Client: The target is the 4Fe-4S Wbl-type domain-containing protein from Allocatelliglobosispora scoriae.

Target sequence: MTDLSHPTKPPFDLADPPEDPPEACVDPVMWATARELLAEHEPVDGVCESCETTYLPCAGRLLADGGLQTACGVTAPTEEFWTHLMRIKAKKKAG

Starting antibody Fv: VH: QVQLVQSGAEVKKPGASVKVSCETSGYILTNFTASWVRQAPGHGLEWMGWIGMQRGRTNYAQKLQGRVTMTTDTSTSTAYMELRSLRSDDTAVYYCARQYVDPDIKEYWGQGTLVTVSS VL: DIQMTQSPSSVSASVGDRVTITCRASQGIFKTVAWFQHKPGKAPKLLIYAASTLQSGVPSRFSGSGSGTDFTLTISSLQPEDFATYYCQQGYSKYWTFGQGTRLEIK

Here is the predicted structure of the unmutated complex.
Amino acid sequence: MTDLSHPTKPPFDLADPPEDPPEACVDPVMWATARELLAEHEPVDGVCESCETTYLPCAGRLLADGGLQTACGVTAPTEEFWTHLMRIKAKKKAG
Amino acid sequence: QVQLVQSGAEVKKPGASVKVSCETSGYILTNFTASWVRQAPGHGLEWMGWIGMQRGRTNYAQKLQGRVTMTTDTSTSTAYMELRSLRSDDTAVYYCARQYVDPDIKEYWGQGTLVTVSS
Amino acid sequence: DIQMTQSPSSVSASVGDRVTITCRASQGIFKTVAWFQHKPGKAPKLLIYAASTLQSGVPSRFSGSGSGTDFTLTISSLQPEDFATYYCQQGYSKYWTFGQGTRLEIK
């Protein structure tokens, strides 16, 4: 068992997060938003079509992972997180 | 265990073309891509592009647009990179790399192919 | 294209030293940075991806940090096999780019 004094671990499996928010979730809207990003950035044949990249995990997937953790209070949202969310959303609208 | 084996070294004249192959030995992976990276003597690594192995979707570095073609043969799990209209500054070692997630990222590289372009 | 600028261009160090290499992106790229080790005559080797995630089989003396534009690769206690050229790479945009490289030499 690793050191439990470090930041709170997510109340879900990061590799396979549940569809519905866990009971520990404090922001279900963020959870839903992060789940949408997960789905939009799921690779097909090794390619993330939304990011137009084979770099995995892609930026959108990393953002989704951050959003799931933020929704459960594991991390606080940062200005950088919001900046990239807006950039990803703007790119989708333009495409 | 997975290995990427590239075709052998080549010597070409300016204006010619070269086609480098990269064959996966071992298991055939169904959900992966192939990337191509080169390094000219005295220079750093330069990304050339990638190809999706299943559907052949390509993305080429802007600098090489129009001169490079990447293709695949899924029956042999082989990726190809063809560079046309060769110039002396295309002299480099050319690498292929493949990435697969299971459950961690796995990345495999070929041994490199030296292409020398000289008159 | 997103430029990745590494610093320093070269570093001379002794076995046991702590070495830090930095990489700056010309725009914010969140955490989409990988670090590679490249030795003459060998293929590049992935060390770190997603800015801080250590690739399987890579010794724990290697670590990565950063987000946004400023990224760092650290070797906590240099070993003889670590003398190589190190590259950062952004995977944020459609067109990937490498930093110019940092040559780590034995002193």

Consultant: All structures and outcomes here are computed predictions, with no binding measured in a lab.

Client: Numbering each chain sequentially, what happens with heavy Q54W, heavy N59Q and light Y92T?

Consultant: Heavy Q54 rests against target D45, heavy N59 grazes target E52, and light Y92 contacts target A59 and hydrogen-bonds to H84 and R87. The variant ranks worse than the start, with no reliable pose. Threonine may be too short to replace the tyrosine, though any of the swaps could contribute.

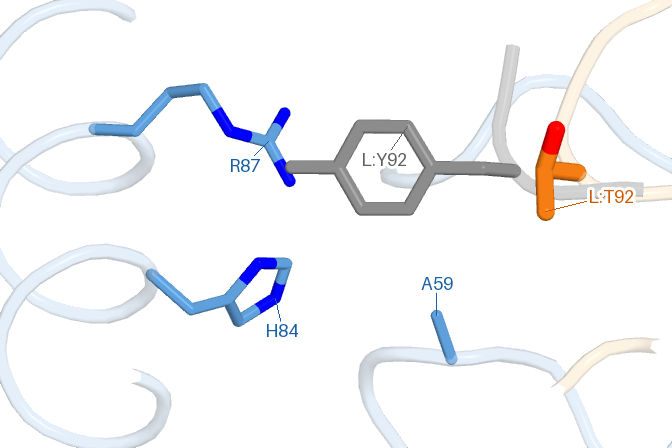
Light Y92T beside target A59, H84 and R87, with the old side chain gray, the new one orange and target residues blue. Dashes in these pictures mark polar contacts in a single prediction; some don't hold up in repeat predictions, and the text doesn't count them.

Client: How about heavy W50Q, heavy R55F and light T32F?

Consultant: Heavy W50 covers target V47, T53 and T54, heavy R55 forms salt bridges with target D45 and E49, and light T32 meets target Y55 and A59. This ranks far worse, and its placement is uncertain. Giving up both a broad ring and a complementary charge is plausibly costly.

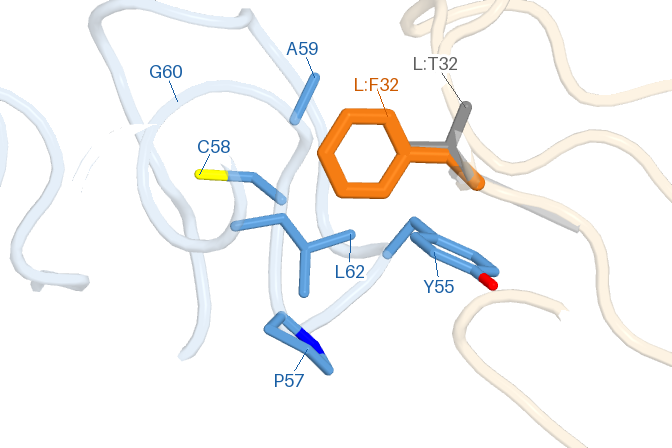
Light T32F, overlaid on the earlier pose, near target Y55, P57, A59 and L62.

Client: And heavy I105F with light I29L and F30M?

Consultant: Heavy I105 brushes target L56 and P57, and light I29 brushes target H84. Light F30 nestles among target L62, L63, E80 and H84, with a backbone hydrogen bond to H84. The ranking is far worse, without a dependable pose. Flexible methionine may suit that helical surface less well than a ring.

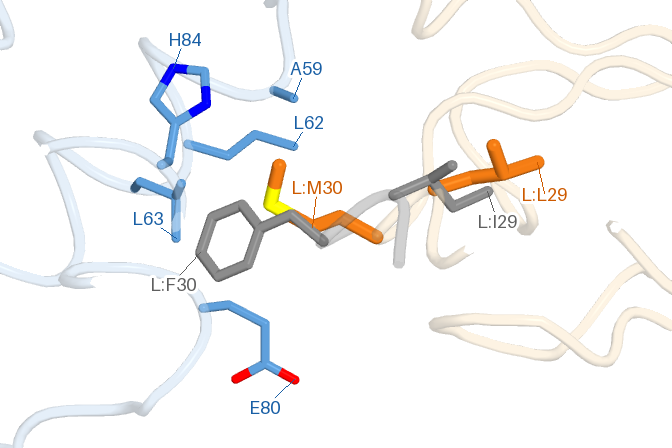
Light F30M and I29L near target L62, L63, E80 and H84.

Client: What do light T32N and G91L do?

Consultant: Light T32 lies against target Y55 and A59, while light G91 skims target T53 and Y55. Together the swaps rank far worse. No trustworthy pose emerges, so crowding by the leucine is only a guess.

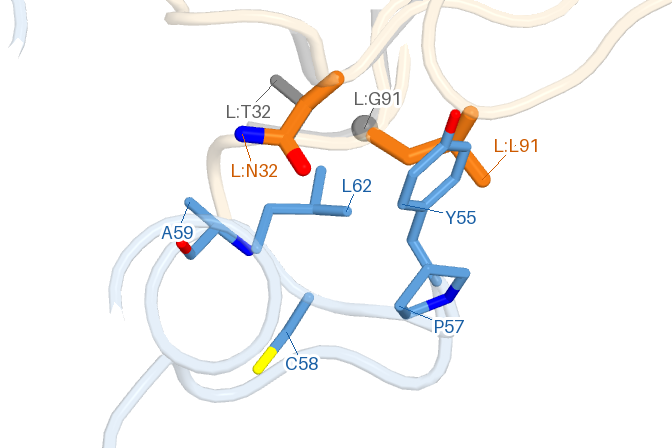
Light T32N and G91L, overlaid on the earlier pose, near target Y55, P57 and A59.

Client: Suppose we make heavy N59H with light G28K and K94N?

Consultant: Heavy N59 grazes target E52, light K94 leans on it, and the backbone of light G28 hydrogen-bonds to target R87. This variant ranks far worse and cannot be placed with confidence. Moving a positive charge from beside a glutamate to near an arginine may be unfavorable.

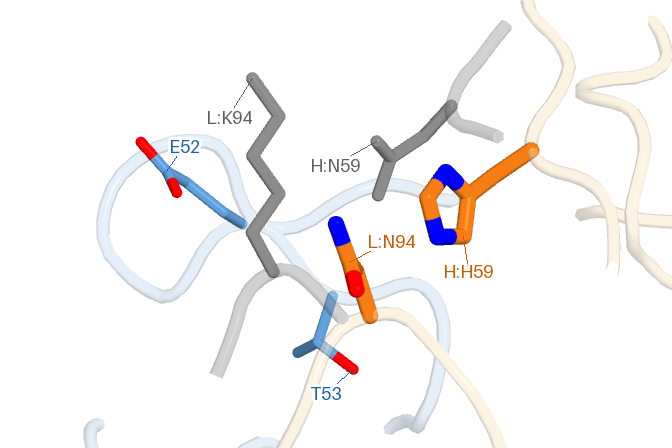
Light K94N and heavy N59H beside target E52 and T53.

Client: What about heavy F32N and Q99L?

Consultant: Both sit at the fringe, heavy F32 by target D45 and heavy Q99 by target T54, Y55 and L56. The pair ranks far better and becomes the best design so far. Neither new residue makes much contact, but heavy Y100 now settles against target Y55 and L56, while some contacts fade, including heavy R57's salt bridge to target E52. The benefit may be indirect, through loop shape, and neither swap can be credited alone.

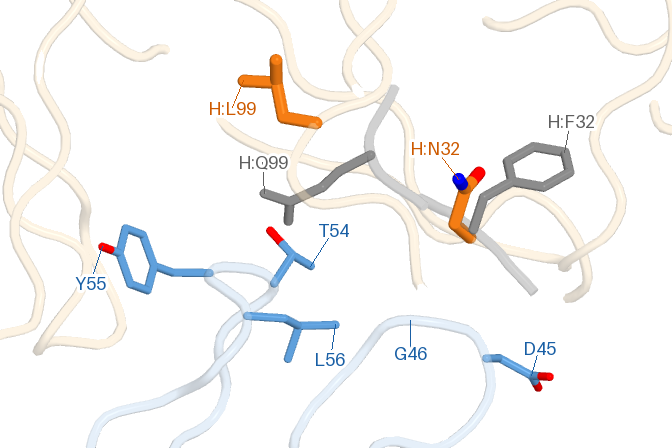
Heavy Q99L and F32N near target D45, G46, T54, Y55 and L56.

Client: Keeping both, what if we add heavy N32K, heavy Q54H and light K94Y?

Consultant: Heavy N32 and Q54 only brush target D45, the former also G46, and light K94 contacts target E52. The result ranks far worse. Heavy H54 hydrogen-bonds to target D45 and light Y94 to target E49 and E52, but light F30 loses target H84 and light G68 loses target E80. Those losses along the helix may outweigh the gains.

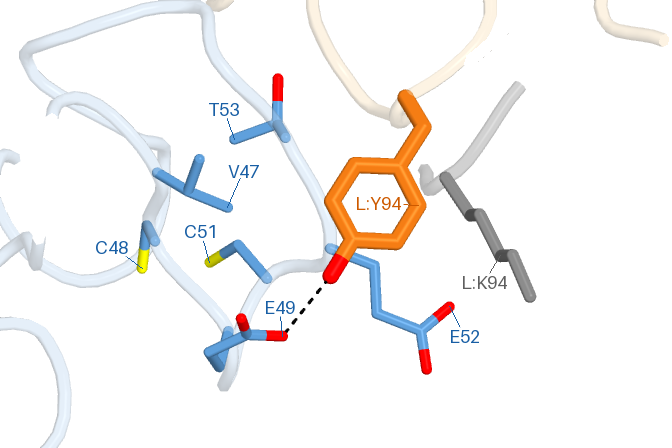
Light K94Y among target V47, E49, E52 and T53.

Client: How do heavy S35T and light F30L fare?

Consultant: Heavy S35 is just within reach of target T54, and light F30 spans target L62, L63, E80 and H84. They rank worse than the best design so far. The leucine gains target A59 but loses L62 and H84, and light S67 and G68 stop hydrogen-bonding to target E80. A smaller side chain seems to seat this region differently.

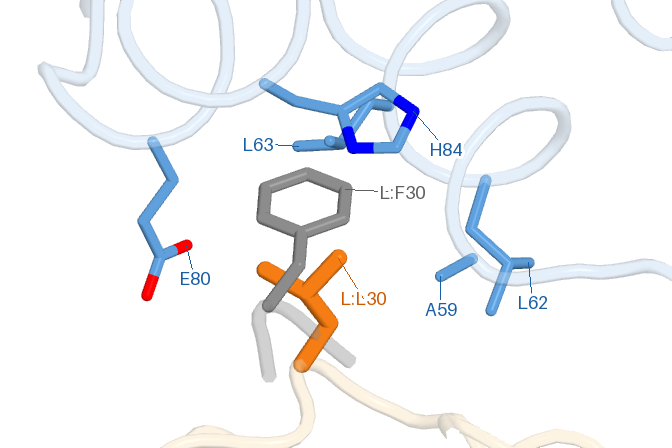
Light F30L among target A59, L62, L63, E80 and H84.

Client: Now take heavy Y100V, heavy I105P and light K94R.

Consultant: Heavy Y100 lies against target Y55 and L56, heavy I105 skims target L56 and P57, and light K94 meets target E52. That combination ranks far worse. Light R94 gains a salt bridge to target E52, but heavy V100 makes no lasting contact and light Y92 loses its hydrogen bond to target H84. Lost aromatic packing or a proline-constrained loop could be responsible.

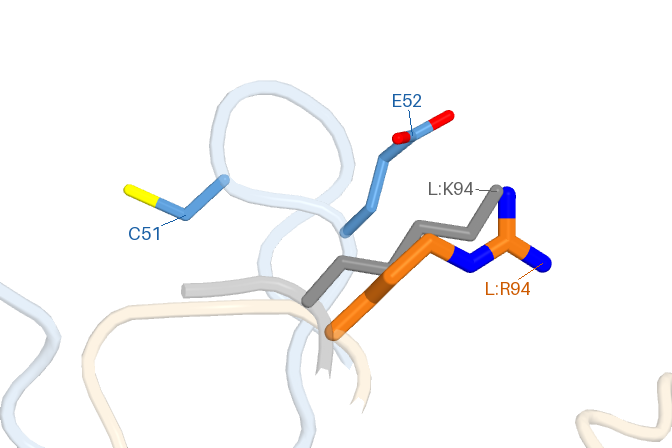
Light K94R beside target C51 and E52.

Client: What if light F30L is paired with light Y92F?

Consultant: Both original rings contact target H84, and light Y92 also hydrogen-bonds to it and to target R87. This pairing ranks worse. Light L30 reaches only target A59 and L62, light F92 only A59, and the light S67 and G68 bonds to target E80 vanish. The missing hydroxyl probably adds to the cost of the smaller residue.

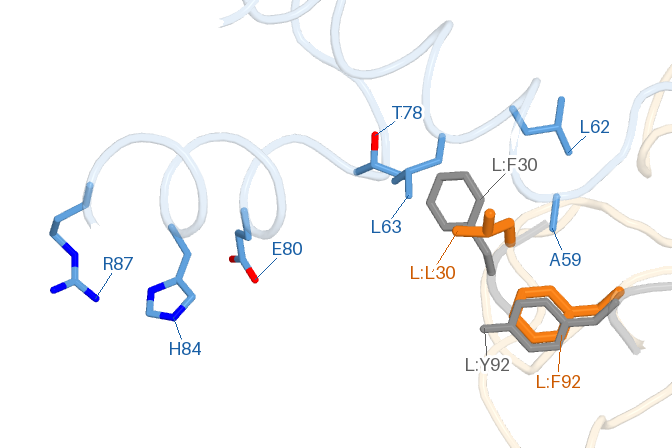
Light F30L and Y92F near target A59, L62, L63, E80, H84 and R87.

Client: And light F30I with light A34L?

Consultant: Light F30 bridges the target helices carrying L62 and H84, while light A34 grazes target Y55. The variant ranks worse. Isoleucine contacts only target A59 and L63, light L34 brushes target L56, and heavy Y100 loses its packing. Like leucine, isoleucine appears unable to cover what the ring does.

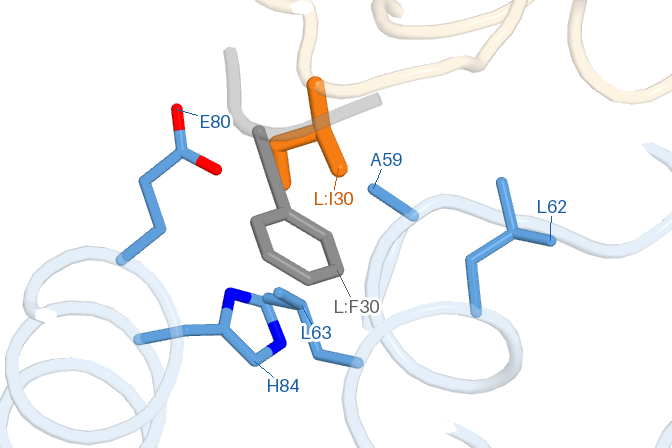
Light F30I among target A59, L62, L63, E80 and H84.

Client: What comes of heavy N32S with light F30Y and G91N?

Consultant: Heavy N32 skims target D45 and G46, light F30 occupies its site between the helices, and light G91 hardly reaches target T53 and Y55. This ranks better, making it the best design so far. Light Y30 keeps the ring's contacts and adds target F81. Light N91 hydrogen-bonds to the target backbone at L56 and P57, as heavy N31 now does at D45 and G46. These gains plausibly outweigh heavy Y100's lost packing, though no swap is isolated.

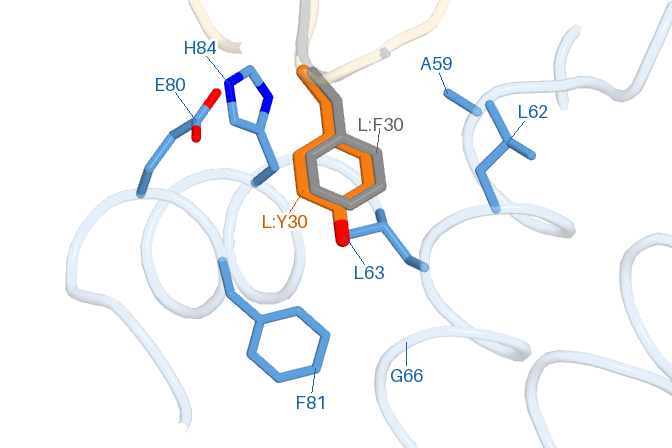
Light F30Y among target L62, L63, E80, F81 and H84.

Client: With those carried forward, how about heavy N31S, light Y30F and light N91H?

Consultant: Both asparagines bond to the target backbone, and light Y30 extends to target F81. The ranking comes out far worse. Heavy S31 loses the bonds to target D45 and G46, and light F30 misses F81. Light H91 bonds to target P57 and T53 but no longer to L56. Asparagine's amide may fit these backbone sites better.

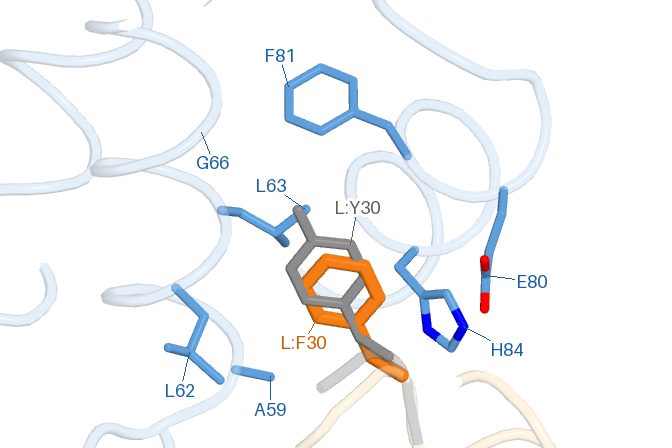
Light Y30F near target L62, L63, E80, F81 and H84.

Client: What about heavy S32K, M53V and R57S?

Consultant: Heavy S32 grazes target D45 and G46, heavy M53's backbone bonds to D45, and heavy R57 pairs with target E49. These swaps rank far worse. Heavy V53 and S57 make no stable contact, heavy K32 stays peripheral, and heavy N31 and Q54 lose their hydrogen bonds. Heavy R55 picks up target E49, but that apparently cannot offset the disruption around D45.

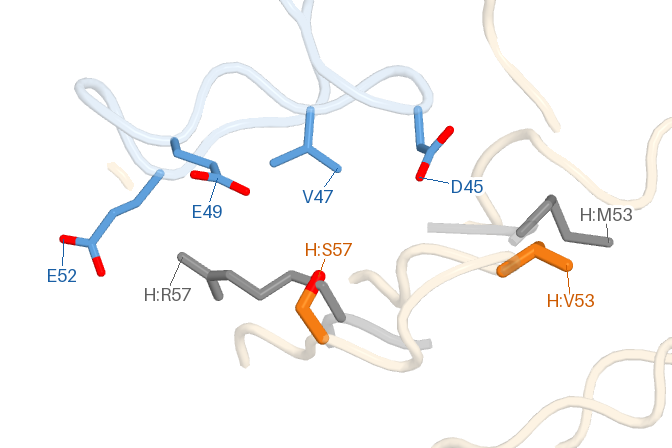
Heavy R57S and M53V near target D45, V47, E49 and E52.

Client: And light Y30F, T32V and N91G?

Consultant: Light Y30 reaches target F81, light T32 meets target A59, and light N91 bonds to the backbone of target L56 and P57. This one ranks worse. Valine adds contact with target Y55, but the F81 contact and light N91's bonds disappear. That is consistent with the tyrosine or asparagine helping, although hydrogen bonds around target D45 also change.

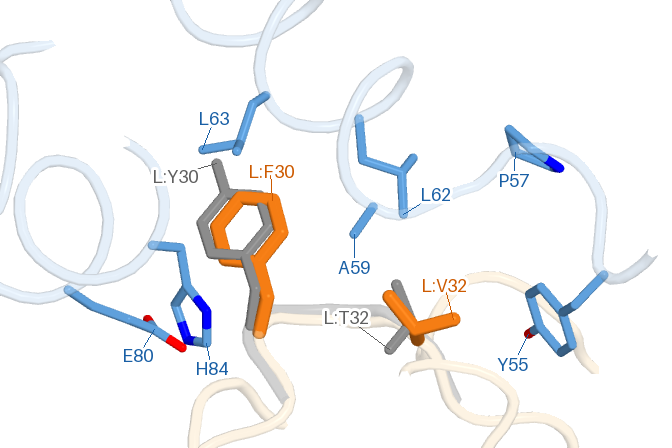
Light Y30F and T32V near target Y55, A59, L62, E80 and H84.

Client: How does heavy R55H do with light Y30K and W96M?

Consultant: Heavy R55 sits against target D45, light Y30 lies between the helices, and light W96 hydrogen-bonds to target T53 and covers T54. The variant ranks far worse, with no credible pose. Removing aromatic rings and putting a charge beside target L62 and L63 are both plausible causes.

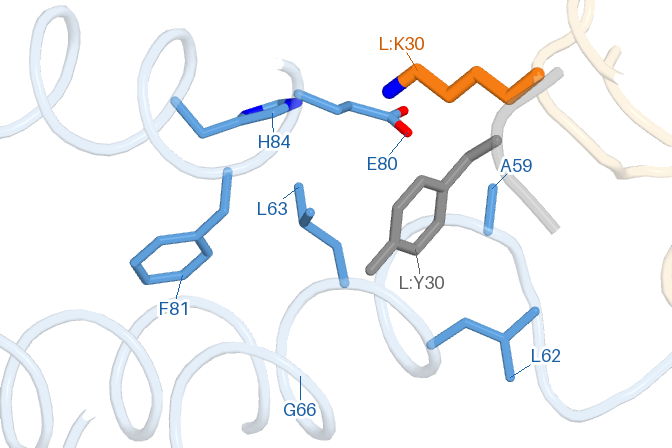
Light Y30K near target L62, L63, E80, F81 and H84.

Client: What follows from heavy G52N with light I29T and Y92F?

Consultant: Heavy G52 brushes target D45, light I29 brushes target H84, and light Y92 contacts target A59 and H84 while hydrogen-bonding to R87. The design ranks far worse, and the pose shifts. Light F92 leaves target H84 for I88 and K91, and light T29 loses contact. Heavy N52 bonds to target D45's backbone as heavy N31's bonds disappear. The missing hydroxyl or the added bulk at heavy 52 could drive the shift.

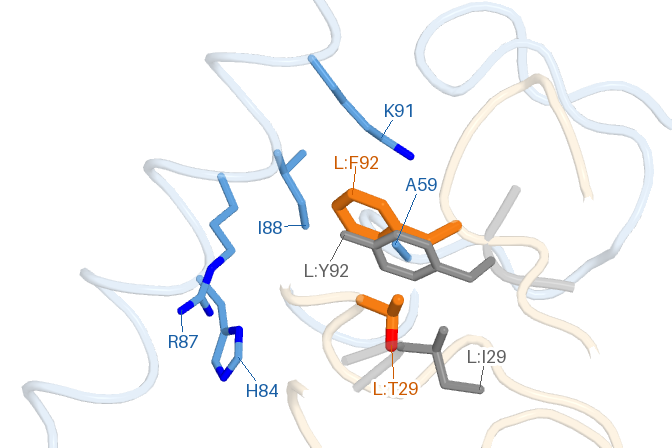
Light Y92F and I29T near target A59, H84, R87, I88 and K91.

Client: And heavy T33Q, Q54N and R57L?

Consultant: Heavy T33 contacts target G46 and hydrogen-bonds to T54, heavy Q54's backbone bonds to target D45, and heavy R57 forms a salt bridge with target E49. They rank far worse, leaving the pose unresolved. Glutamine may be too long for the threonine's site, and leucine cannot pair with a charge.

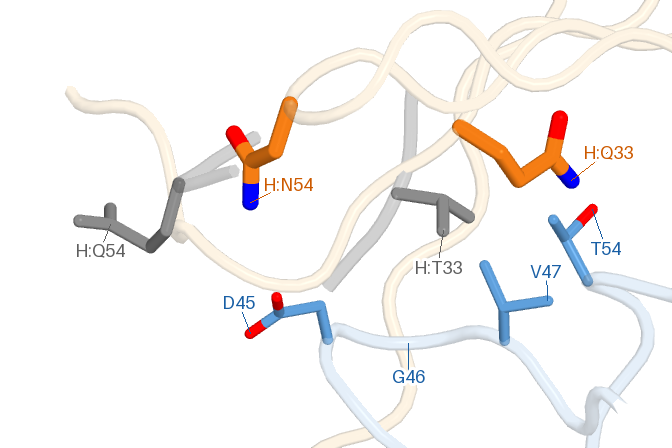
Heavy T33Q and Q54N near target D45, G46, V47 and T54.

Client: Which design is best overall?

Consultant: The one carrying heavy F32S and Q99L with light F30Y and G91N. It ranks far better than the start, and its predicted interface is moderately confident.

Final sequence: VH: QVQLVQSGAEVKKPGASVKVSCETSGYILTNSTASWVRQAPGHGLEWMGWIGMQRGRTNYAQKLQGRVTMTTDTSTSTAYMELRSLRSDDTAVYYCARLYVDPDIKEYWGQGTLVTVSS VL: DIQMTQSPSSVSASVGDRVTITCRASQGIYKTVAWFQHKPGKAPKLLIYAASTLQSGVPSRFSGSGSGTDFTLTISSLQPEDFATYYCQQNYSKYWTFGQGTRLEIK

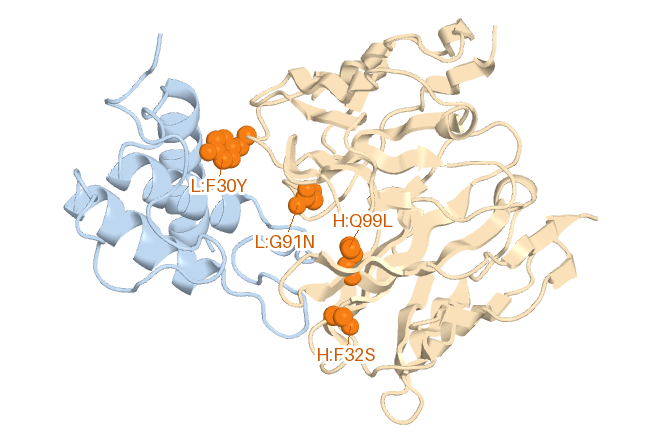
The final complex, with the target pale blue, the binder pale orange and side chains that differ from the start as orange spheres.

Client: So what does this target want from a binder?

Consultant: Along the target's helices, the predictions favor an aromatic ring at light 30, with tyrosine reaching L62, L63, E80, F81 and H84, and a tyrosine at light 92 for H84 and R87. Light S67 and G68 supply hydrogen bonds to target E80.

Along the target's loop, they favor asparagines at light 91 and heavy 31, bonding to exposed backbone. The best design also keeps heavy T33, heavy W50 and light W96 around target T54, heavy 53 to 55 against target D45, and heavy R57 opposite target E49. It pairs a small polar residue at heavy 32 with leucine at heavy 99.

The predictions argue against non-aromatic residues at light 30, lysine at heavy 32, losing light Y92's hydroxyl or heavy R57's charge, and gaining local contacts at the expense of established ones. Every swap comes with others, so these preferences for individual positions remain inferences.